User: What is the target?

Reply: It is a four-helix bundle protein from Bacteroidota, possibly a single domain of a larger protein.

User: Here are the starting sequences.

Target: MRDPNQFSFKNLIVWQKAMEFVSLSFDITENIAGHFRIKEQLESASASIAQNIAEGEGRISMKENIQYLYFARGSLYEAITLLIVLHRKGFITEEQLAKQENIGLEIVKMINQLVKRKKDQLGGK

Binder, a 64-residue minibinder: MTEKELKEAVKEFFEAARKIADAVEKEFDKLDSDEDEEKLIKAVEKTLEKYQKEFDDAFDKIVS

Folding the sequences together gives this model.
């Protein structure tokens, strides 16, 4: 019998939404000429959302899991900030920004719900 | 979570991200090189690091 915890992050809706966010970020950067440093950072911050969610699920400690979920939220804030900058510079459309923002909100909500559930388990009361 | 709490969470999240973008956008308008872009990226990271807990606490209040 396989240990589902080693592959369980792929079943998390929040991880699936994070991967959707990553795919859209790469679609965006593929169509921007130049600005390689900012594009690299958007890609890295976007990928880190999914990576931190997956890393947290691999931790035995619930406190470590929560810490990685906070890291994922931080990466999302950075990615959204960079997208806003790119939009203000005219490199992406309002529709592209809004789509990423909507997915980002779903991710933040799911992360917060997971963190709350895990904190409740730690409190025991 | 109610629809009202969801709308408020949307507002708080993007207001935080927009404030960070506002703070660094002025620096970005003056950046004409890869080195300038690297400075912008570091400013975004530093600002996020500085306010991470404050943002997390604010969102925890609204969504929980």
């Amino acid at each position: 019998m396989r240990d589902p915890n080693q592959f369980s992050f792929k079943n998390l809706i929040v991880w699936q939404k994070a991967m959707e966010f990553v795919s859209l970020s790469f679609d965006i950067t593929e169509n921007i000429a130049g600005h390689f440093r900012i594009k690299e950072q958007l890609e890295s911050a976007s990928a880190s959302i999914a990576q931190n969610i997956a890393e947290g699920e691999g931790r035995i400690s619930m406190k470590e899991n929560i810490q990685y979920l906070y890291f994922a939220r931080g990466s999302l804030y950075e990615a959204i900030t960079l997208l806003i900058v790119l939009h203000r510079k005219g490199f992406i459309t309002e529709e592209q920004l809004a789509k990423q923002e909507n997915i980002g909100l779903e991710i933040v909500k799911m992360i917060n719900q997971l963190v709350k559930r895990k904190k409740d388990q730690l409190g025991g009361k | 979570m109610t629809e009202k709490e969801l709308k408020e969470a949307v507002k708080e999240f993007f207001e935080a991200a927009r404030k960070i973008a506002d703070a660094v956008e002025k620096e970005f308008d003056k950046l004409d090189s890869d080195e300038d872009e690297e400075k912008l990226i570091k400013a975004v990271e530093k600002t996020l690091e500085k306010y991470q807990k404050e943002f997390d606490d604010a969102f925890d209040k609204i969504v929980s």

What is the site like?

Reply: The binder's two helices lie against a mostly helical surface. Target residues Tyr77, Ile80, Thr81, Ile84 and Leu105 offer largely nonpolar packing, with charged groups such as Arg37, Arg73, Glu78, Arg88 and Lys89 around them. All structures and outcomes here are computed predictions of the interface, not measurements.

User: Is it correct that E45K outperforms the starting design?

Reply: No, it is predicted to underperform by a wide margin. Binder Glu45 hydrogen-bonds to target Gln41 but sits near the like-charged Glu78. Lysine might seem a natural partner for that acid, yet this candidate has no reliable bound model. The starting design may depend on the hydrogen bond, though that is only an inference.

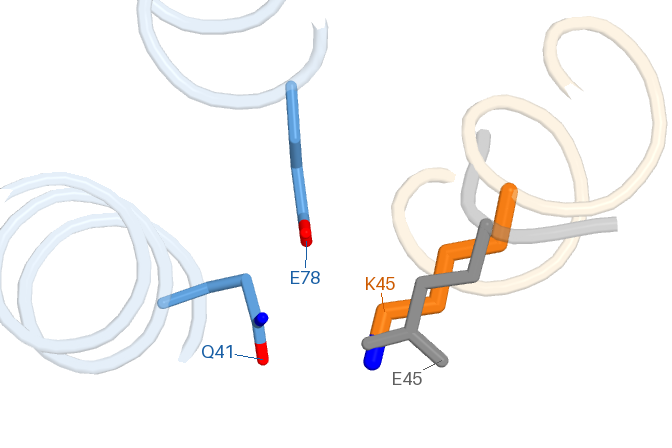
E45K beside target Gln41 and Glu78, with the old side chain gray, the new one orange and target residues blue. In every panel, a dashed line is a polar contact in that particular model; the text counts only contacts that most of the models share.

User: Is binding enhanced by I20N?

Reply: No, predicted binding is diminished. Ile20, on the binder's first helix, rests against target Thr81. With asparagine, the complex cannot be modelled with confidence. A polar amide is probably a poor substitute for a hydrocarbon side chain in this packed position.

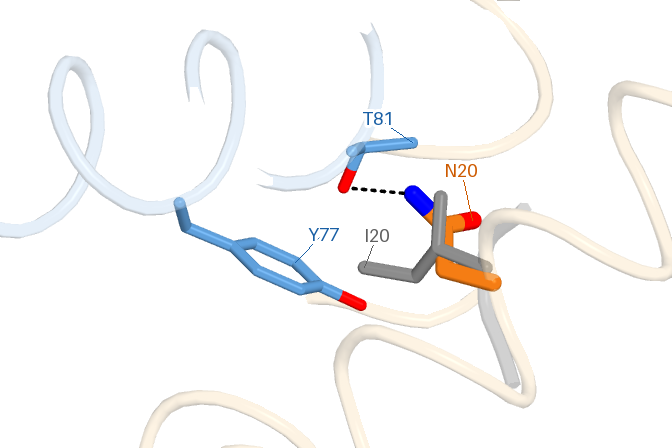
I20N with target Tyr77 and Thr81.

User: Does F55Y weaken or strengthen the binder's grip?

Reply: It greatly weakens the predicted grip. Phe55, on the second helix, lies against target Tyr77, and the tyrosine version yields no trustworthy docking arrangement. The only addition is a hydroxyl, so this spot may have little tolerance for extra length or polarity.

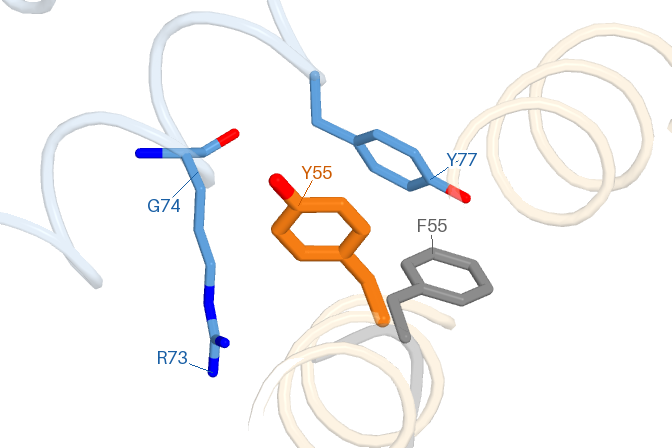
F55Y with target Arg73, Gly74 and Tyr77.

User: If we introduce F59A, should we expect an improvement?

Reply: Yes, a large one is expected, and this becomes the running best. Phe59, late in the second helix, only grazes target Arg73, Tyr77 and Asn112. Alanine nestles against Arg73 and Tyr77 and makes a backbone hydrogen bond to Asn112. Binder Asp56 now touches and hydrogen-bonds to Tyr77, while Val44 shifts from target Thr81 to Leu82 and Glu45 loses its bond to Gln41. The bulky ring probably keeps the helix from seating closely.

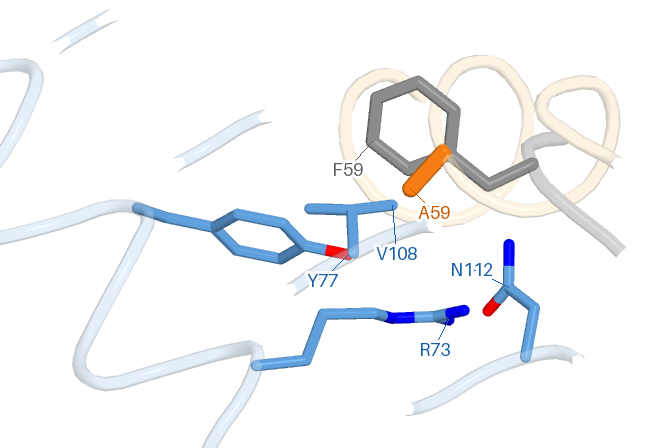
F59A with target Arg73, Tyr77, Val108 and Asn112.

User: What happens to affinity when I41F is added?

Reply: Predicted affinity falls. Ile41, early in the second helix, touches target Arg37, Ile38 and Gln41. Phenylalanine keeps Arg37 and Gln41 but misses Ile38, and binder Asp56 stops packing against Tyr77. A flat ring seems to fit this corner less well than a compact, branched side chain.

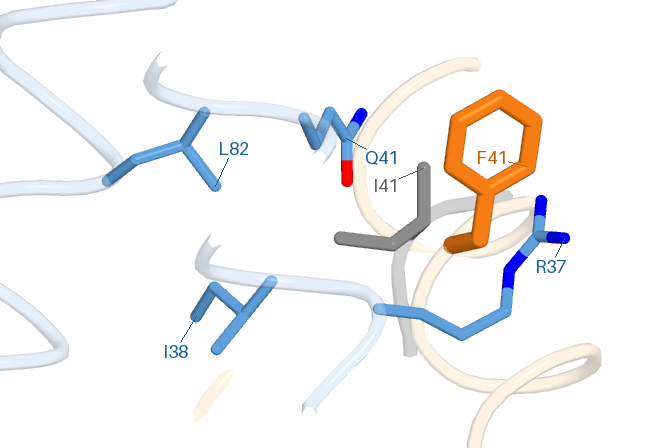
I41F with target Arg37, Ile38, Gln41 and Leu82.

User: Gain, loss or no change from D22S/E45D?

Reply: No change is predicted, so neither mutation is kept. On the first helix, Ser22 replaces the aspartate's salt bridge to target Arg88 with a hydrogen bond. Binder Asp45, like the glutamate, stays near the negative charge of target Glu78. Both positions appear tolerant, although opposing effects could be cancelling.

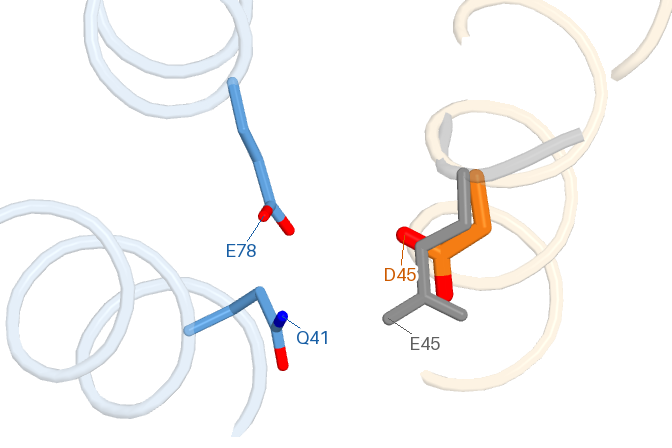
E45D with target Gln41 and Glu78.

User: Would it be correct to say L48N outperforms the running best?

Reply: No, it underperforms in the prediction. Leu48, midway along the second helix, presses against target Tyr77 and Glu78, whereas asparagine merely brushes them and Thr81. Tyr77 gains a contact with binder Ile20 but loses its packing with Phe13 and its hydrogen bond with Asp56. Leucine's nonpolar bulk likely helps hold this whole cluster together.

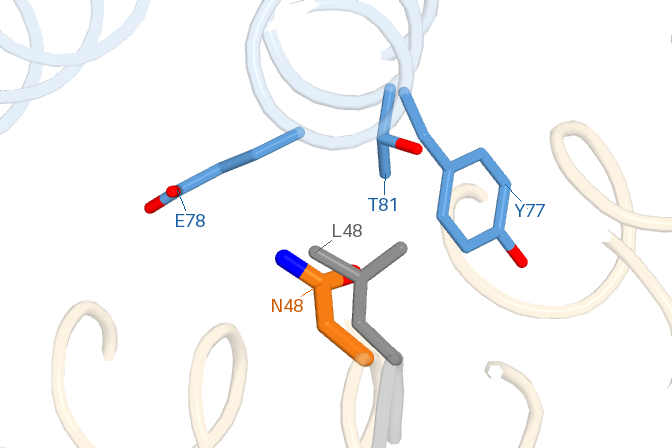
L48N with target Tyr77, Glu78 and Thr81.

User: Does F13K enhance binding?

Reply: No, modelled binding is sharply diminished. Phe13, on the first helix, contacts target Tyr77 and Val108, while lysine touches Leu105 instead. Binder Leu48 and Asp56 both lose hold of Tyr77. New contacts, including binder Phe14 with Tyr77 and a salt bridge from Lys11 to target Glu94, do not compensate. A charge in this nonpolar patch probably forces the interface to rearrange.

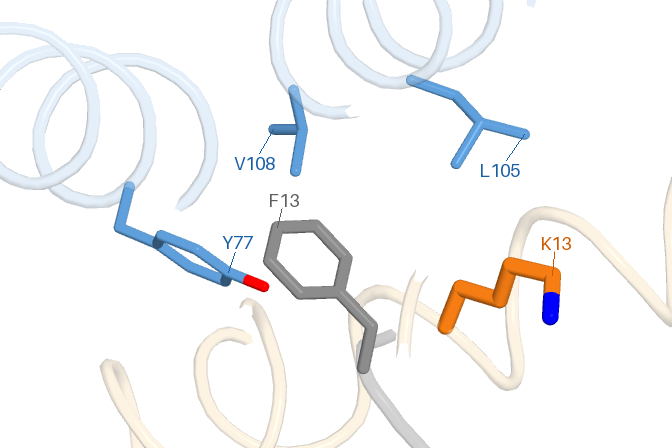
F13K with target Tyr77, Leu105 and Val108.

User: Does V10I/F55L loosen or tighten the grip?

Reply: It tightens the predicted grip, and both mutations join F59A in the running best. Ile10, on the first helix, still meets target Leu105, and Leu55 still meets Tyr77. Binder Phe13 loses Val108, and Asp56 no longer packs against Tyr77. The contacts do not explain the gain. A better shape match is plausible, but neither mutation can be credited alone.

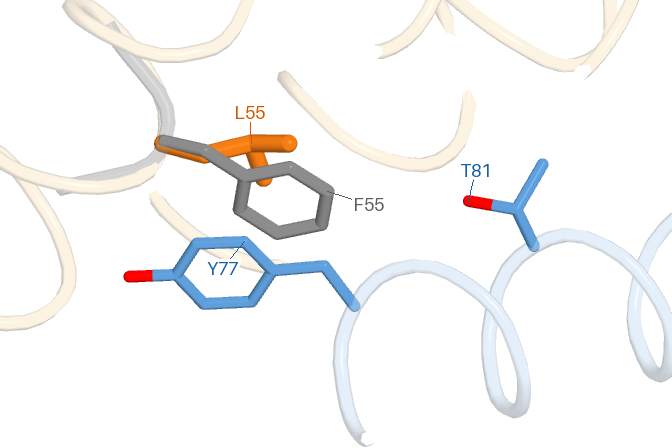
F55L with target Tyr77 and Thr81.

User: Should we expect V44L to improve the binder?

Reply: Yes, improvement is expected, and it is carried into the running best. Val44, on the second helix, touches target Leu82, and the longer leucine reaches Glu78 as well. Binder Phe14 also picks up target Ile80 and Leu105. This added packing seems to outweigh what is lost: binder Arg18's contact with Ile84 and salt bridge to Glu101, and binder Leu40's contact with Ile38.

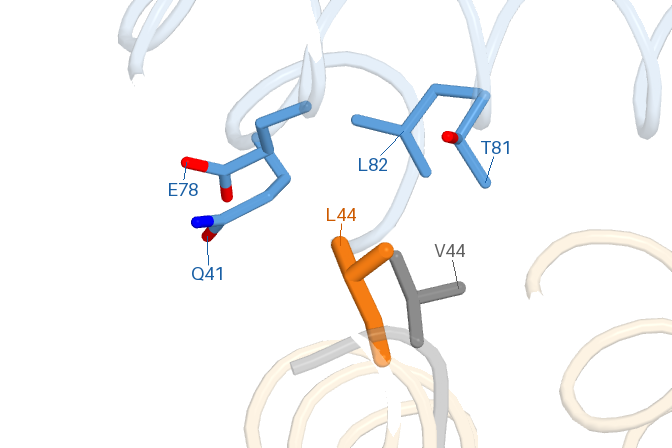
V44L with target Gln41, Glu78, Thr81 and Leu82.

User: What does E38D/E45K do to affinity?

Reply: Computed affinity holds steady, and the pair is not kept. On the second helix, Asp38 preserves the glutamate's salt bridge to target Arg37. Binder Glu45 now has no consistent target partner, and lysine there forms a salt bridge with Glu78. That extra pairing brings no net benefit in this combination.

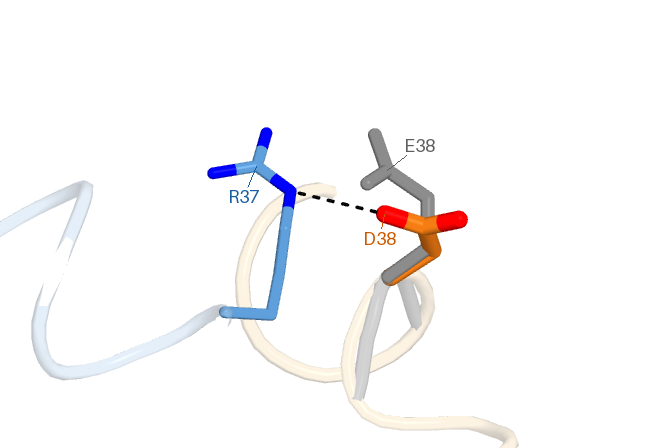
E38D with target Arg37.

User: Is I62V a gain, a loss or neither?

Reply: A predicted loss. Ile62, in the binder's tail, lies against target Val108 and Lys109 and makes a backbone hydrogen bond to Asn112. Valine retains all three, so these contacts do not explain the drop. With one carbon fewer, it may fill the space less fully. Binder Arg18 also comes near target Arg88, a possible repulsion.

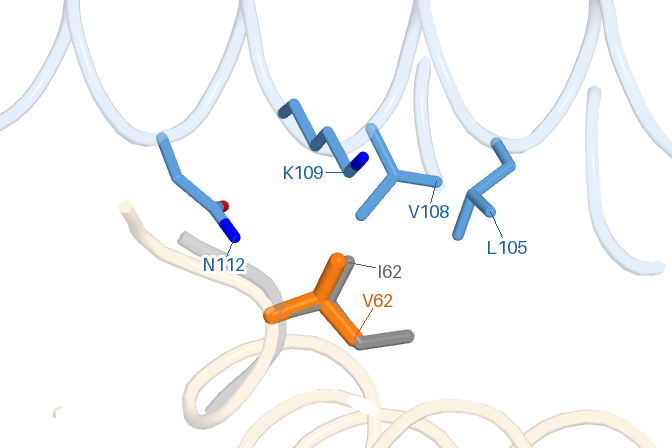
I62V with target Leu105, Val108, Lys109 and Asn112.

User: Is it correct that E45K alone outperforms the current running best?

Reply: No, predicted performance is on par, so Glu45 stays. Binder Lys45 again pairs with target Glu78, perhaps gaining little because water competes for both charges. The same mutation is very damaging in the starting design, where Glu45 bonds to target Gln41. Here the glutamate has no such role, which may explain the difference.

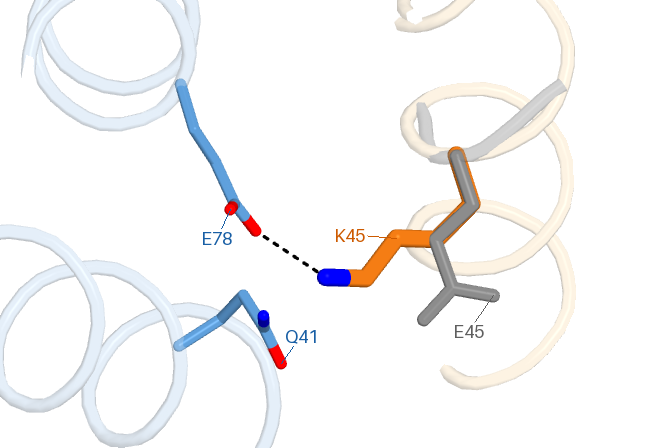
E45K with target Gln41 and Glu78.

User: Is binding enhanced by L55V?

Reply: No, it is expected to diminish. Valine still touches target Tyr77, but that ring changes partners, losing its hydrogen bond with binder Asp56 and its contact with Ala59 while engaging the backbone of Phe13 and Ala17. Binder Phe14 also loses Leu105. Valine may be too short to hold Tyr77 in place, and it is less suited to a helix than leucine.

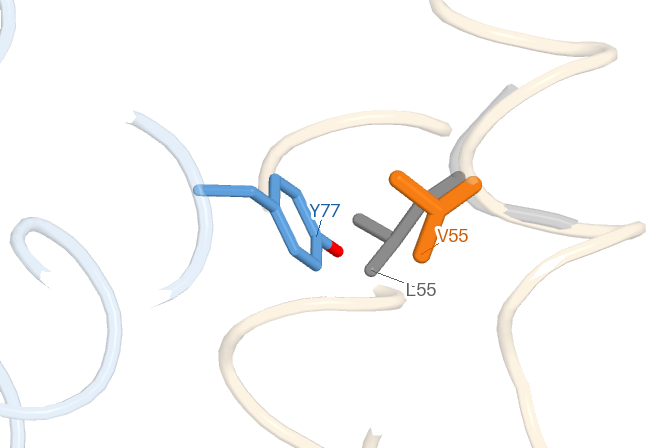
L55V with target Tyr77.

User: Does F14L/I62V weaken or strengthen the grip?

Reply: It weakens the modelled grip. Phe14, on the first helix, spans target Ile80, Glu101 and Leu105, and leucine misses Ile80. Binder Val62 keeps the isoleucine's contacts. Binder Arg18 regains Ile84 and Glu101, and Phe13 reaches Leu105, but Val24 loses target Val85, Phe28 loses His35, and Glu25 loses its salt bridge to Arg88. Since I62V is unfavorable alone, the share due to F14L is unclear.

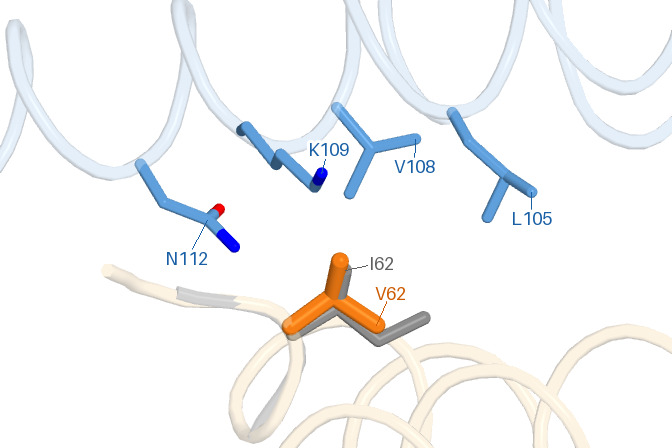
The I62V mutation of the F14L/I62V candidate, with target Leu105, Val108, Lys109 and Asn112.

User: If we introduce E35K/I62V, should we expect an improvement?

Reply: No, expect a decline. Position 35, in the loop between the binder's helices, makes no lasting target contact as glutamate or lysine. Binder Val62 still touches target Val108 and Lys109 but lacks the backbone hydrogen bond to Asn112, which binder Val63 now leans against. I62V is the likelier cause, given its effect alone.

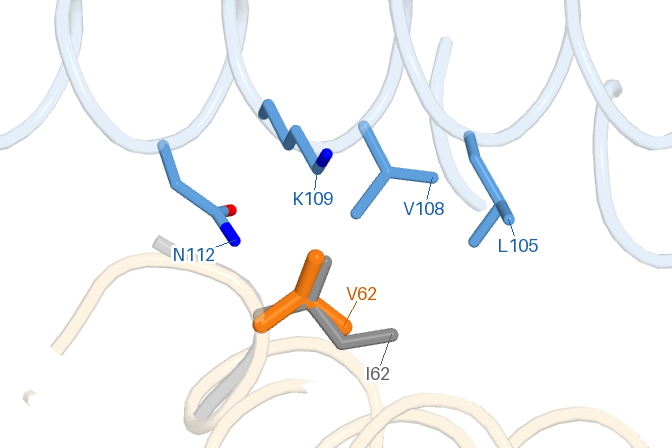
The I62V mutation of the E35K/I62V candidate, with target Leu105, Val108, Lys109 and Asn112.

User: Which design is best overall?

Reply: The one carrying V10I/V44L/F55L/F59A. It is predicted to bind far better than the starting design, with a confidently modelled interface.

Its sequence is: MTEKELKEAIKEFFEAARKIADAVEKEFDKLDSDEDEEKLIKALEKTLEKYQKELDDAADKIVS

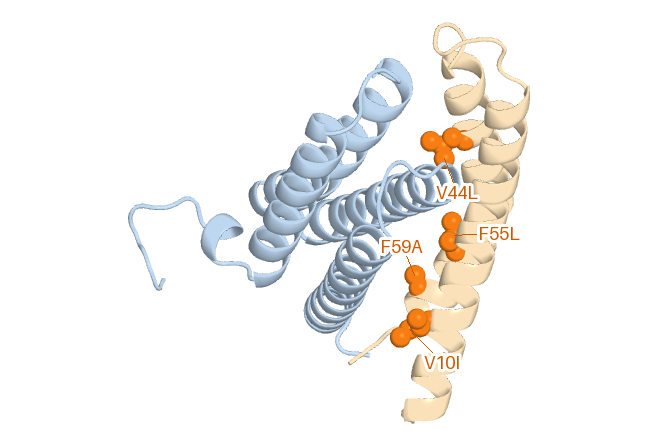
The whole final complex, with the target pale blue, the binder pale orange and the side chains that differ from the start as orange spheres.

User: What does this target want from a binder?

Reply: The predictions favor well-fitted nonpolar packing, especially around target Tyr77. Binder Phe13, Leu48, Leu55 and Ala59 surround that ring, and Asp56 hydrogen-bonds to it. Position 59 does best small, while 55 suits a medium, nonpolar side chain.

Elsewhere they favor binder Ile20 against target Thr81, Ile41 against Arg37 and Gln41, Leu44 against Glu78 and Leu82, and Ile62 against Val108 and Lys109. Binder Ile10 and Phe14 cover target Leu105, though their individual contributions are not isolated.

Binder acids at 22, 25, 29, 38, 56 and 60 complement target Arg88, Lys89, Arg37 and Arg73. The charge changes tried bring no predicted gain, even with a new salt bridge to Glu78.

The predictions argue against polar or charged replacements at binder positions 13, 20 and 48, phenylalanine at 41 or 59, tyrosine or valine at 55, and shortening Ile62 to valine.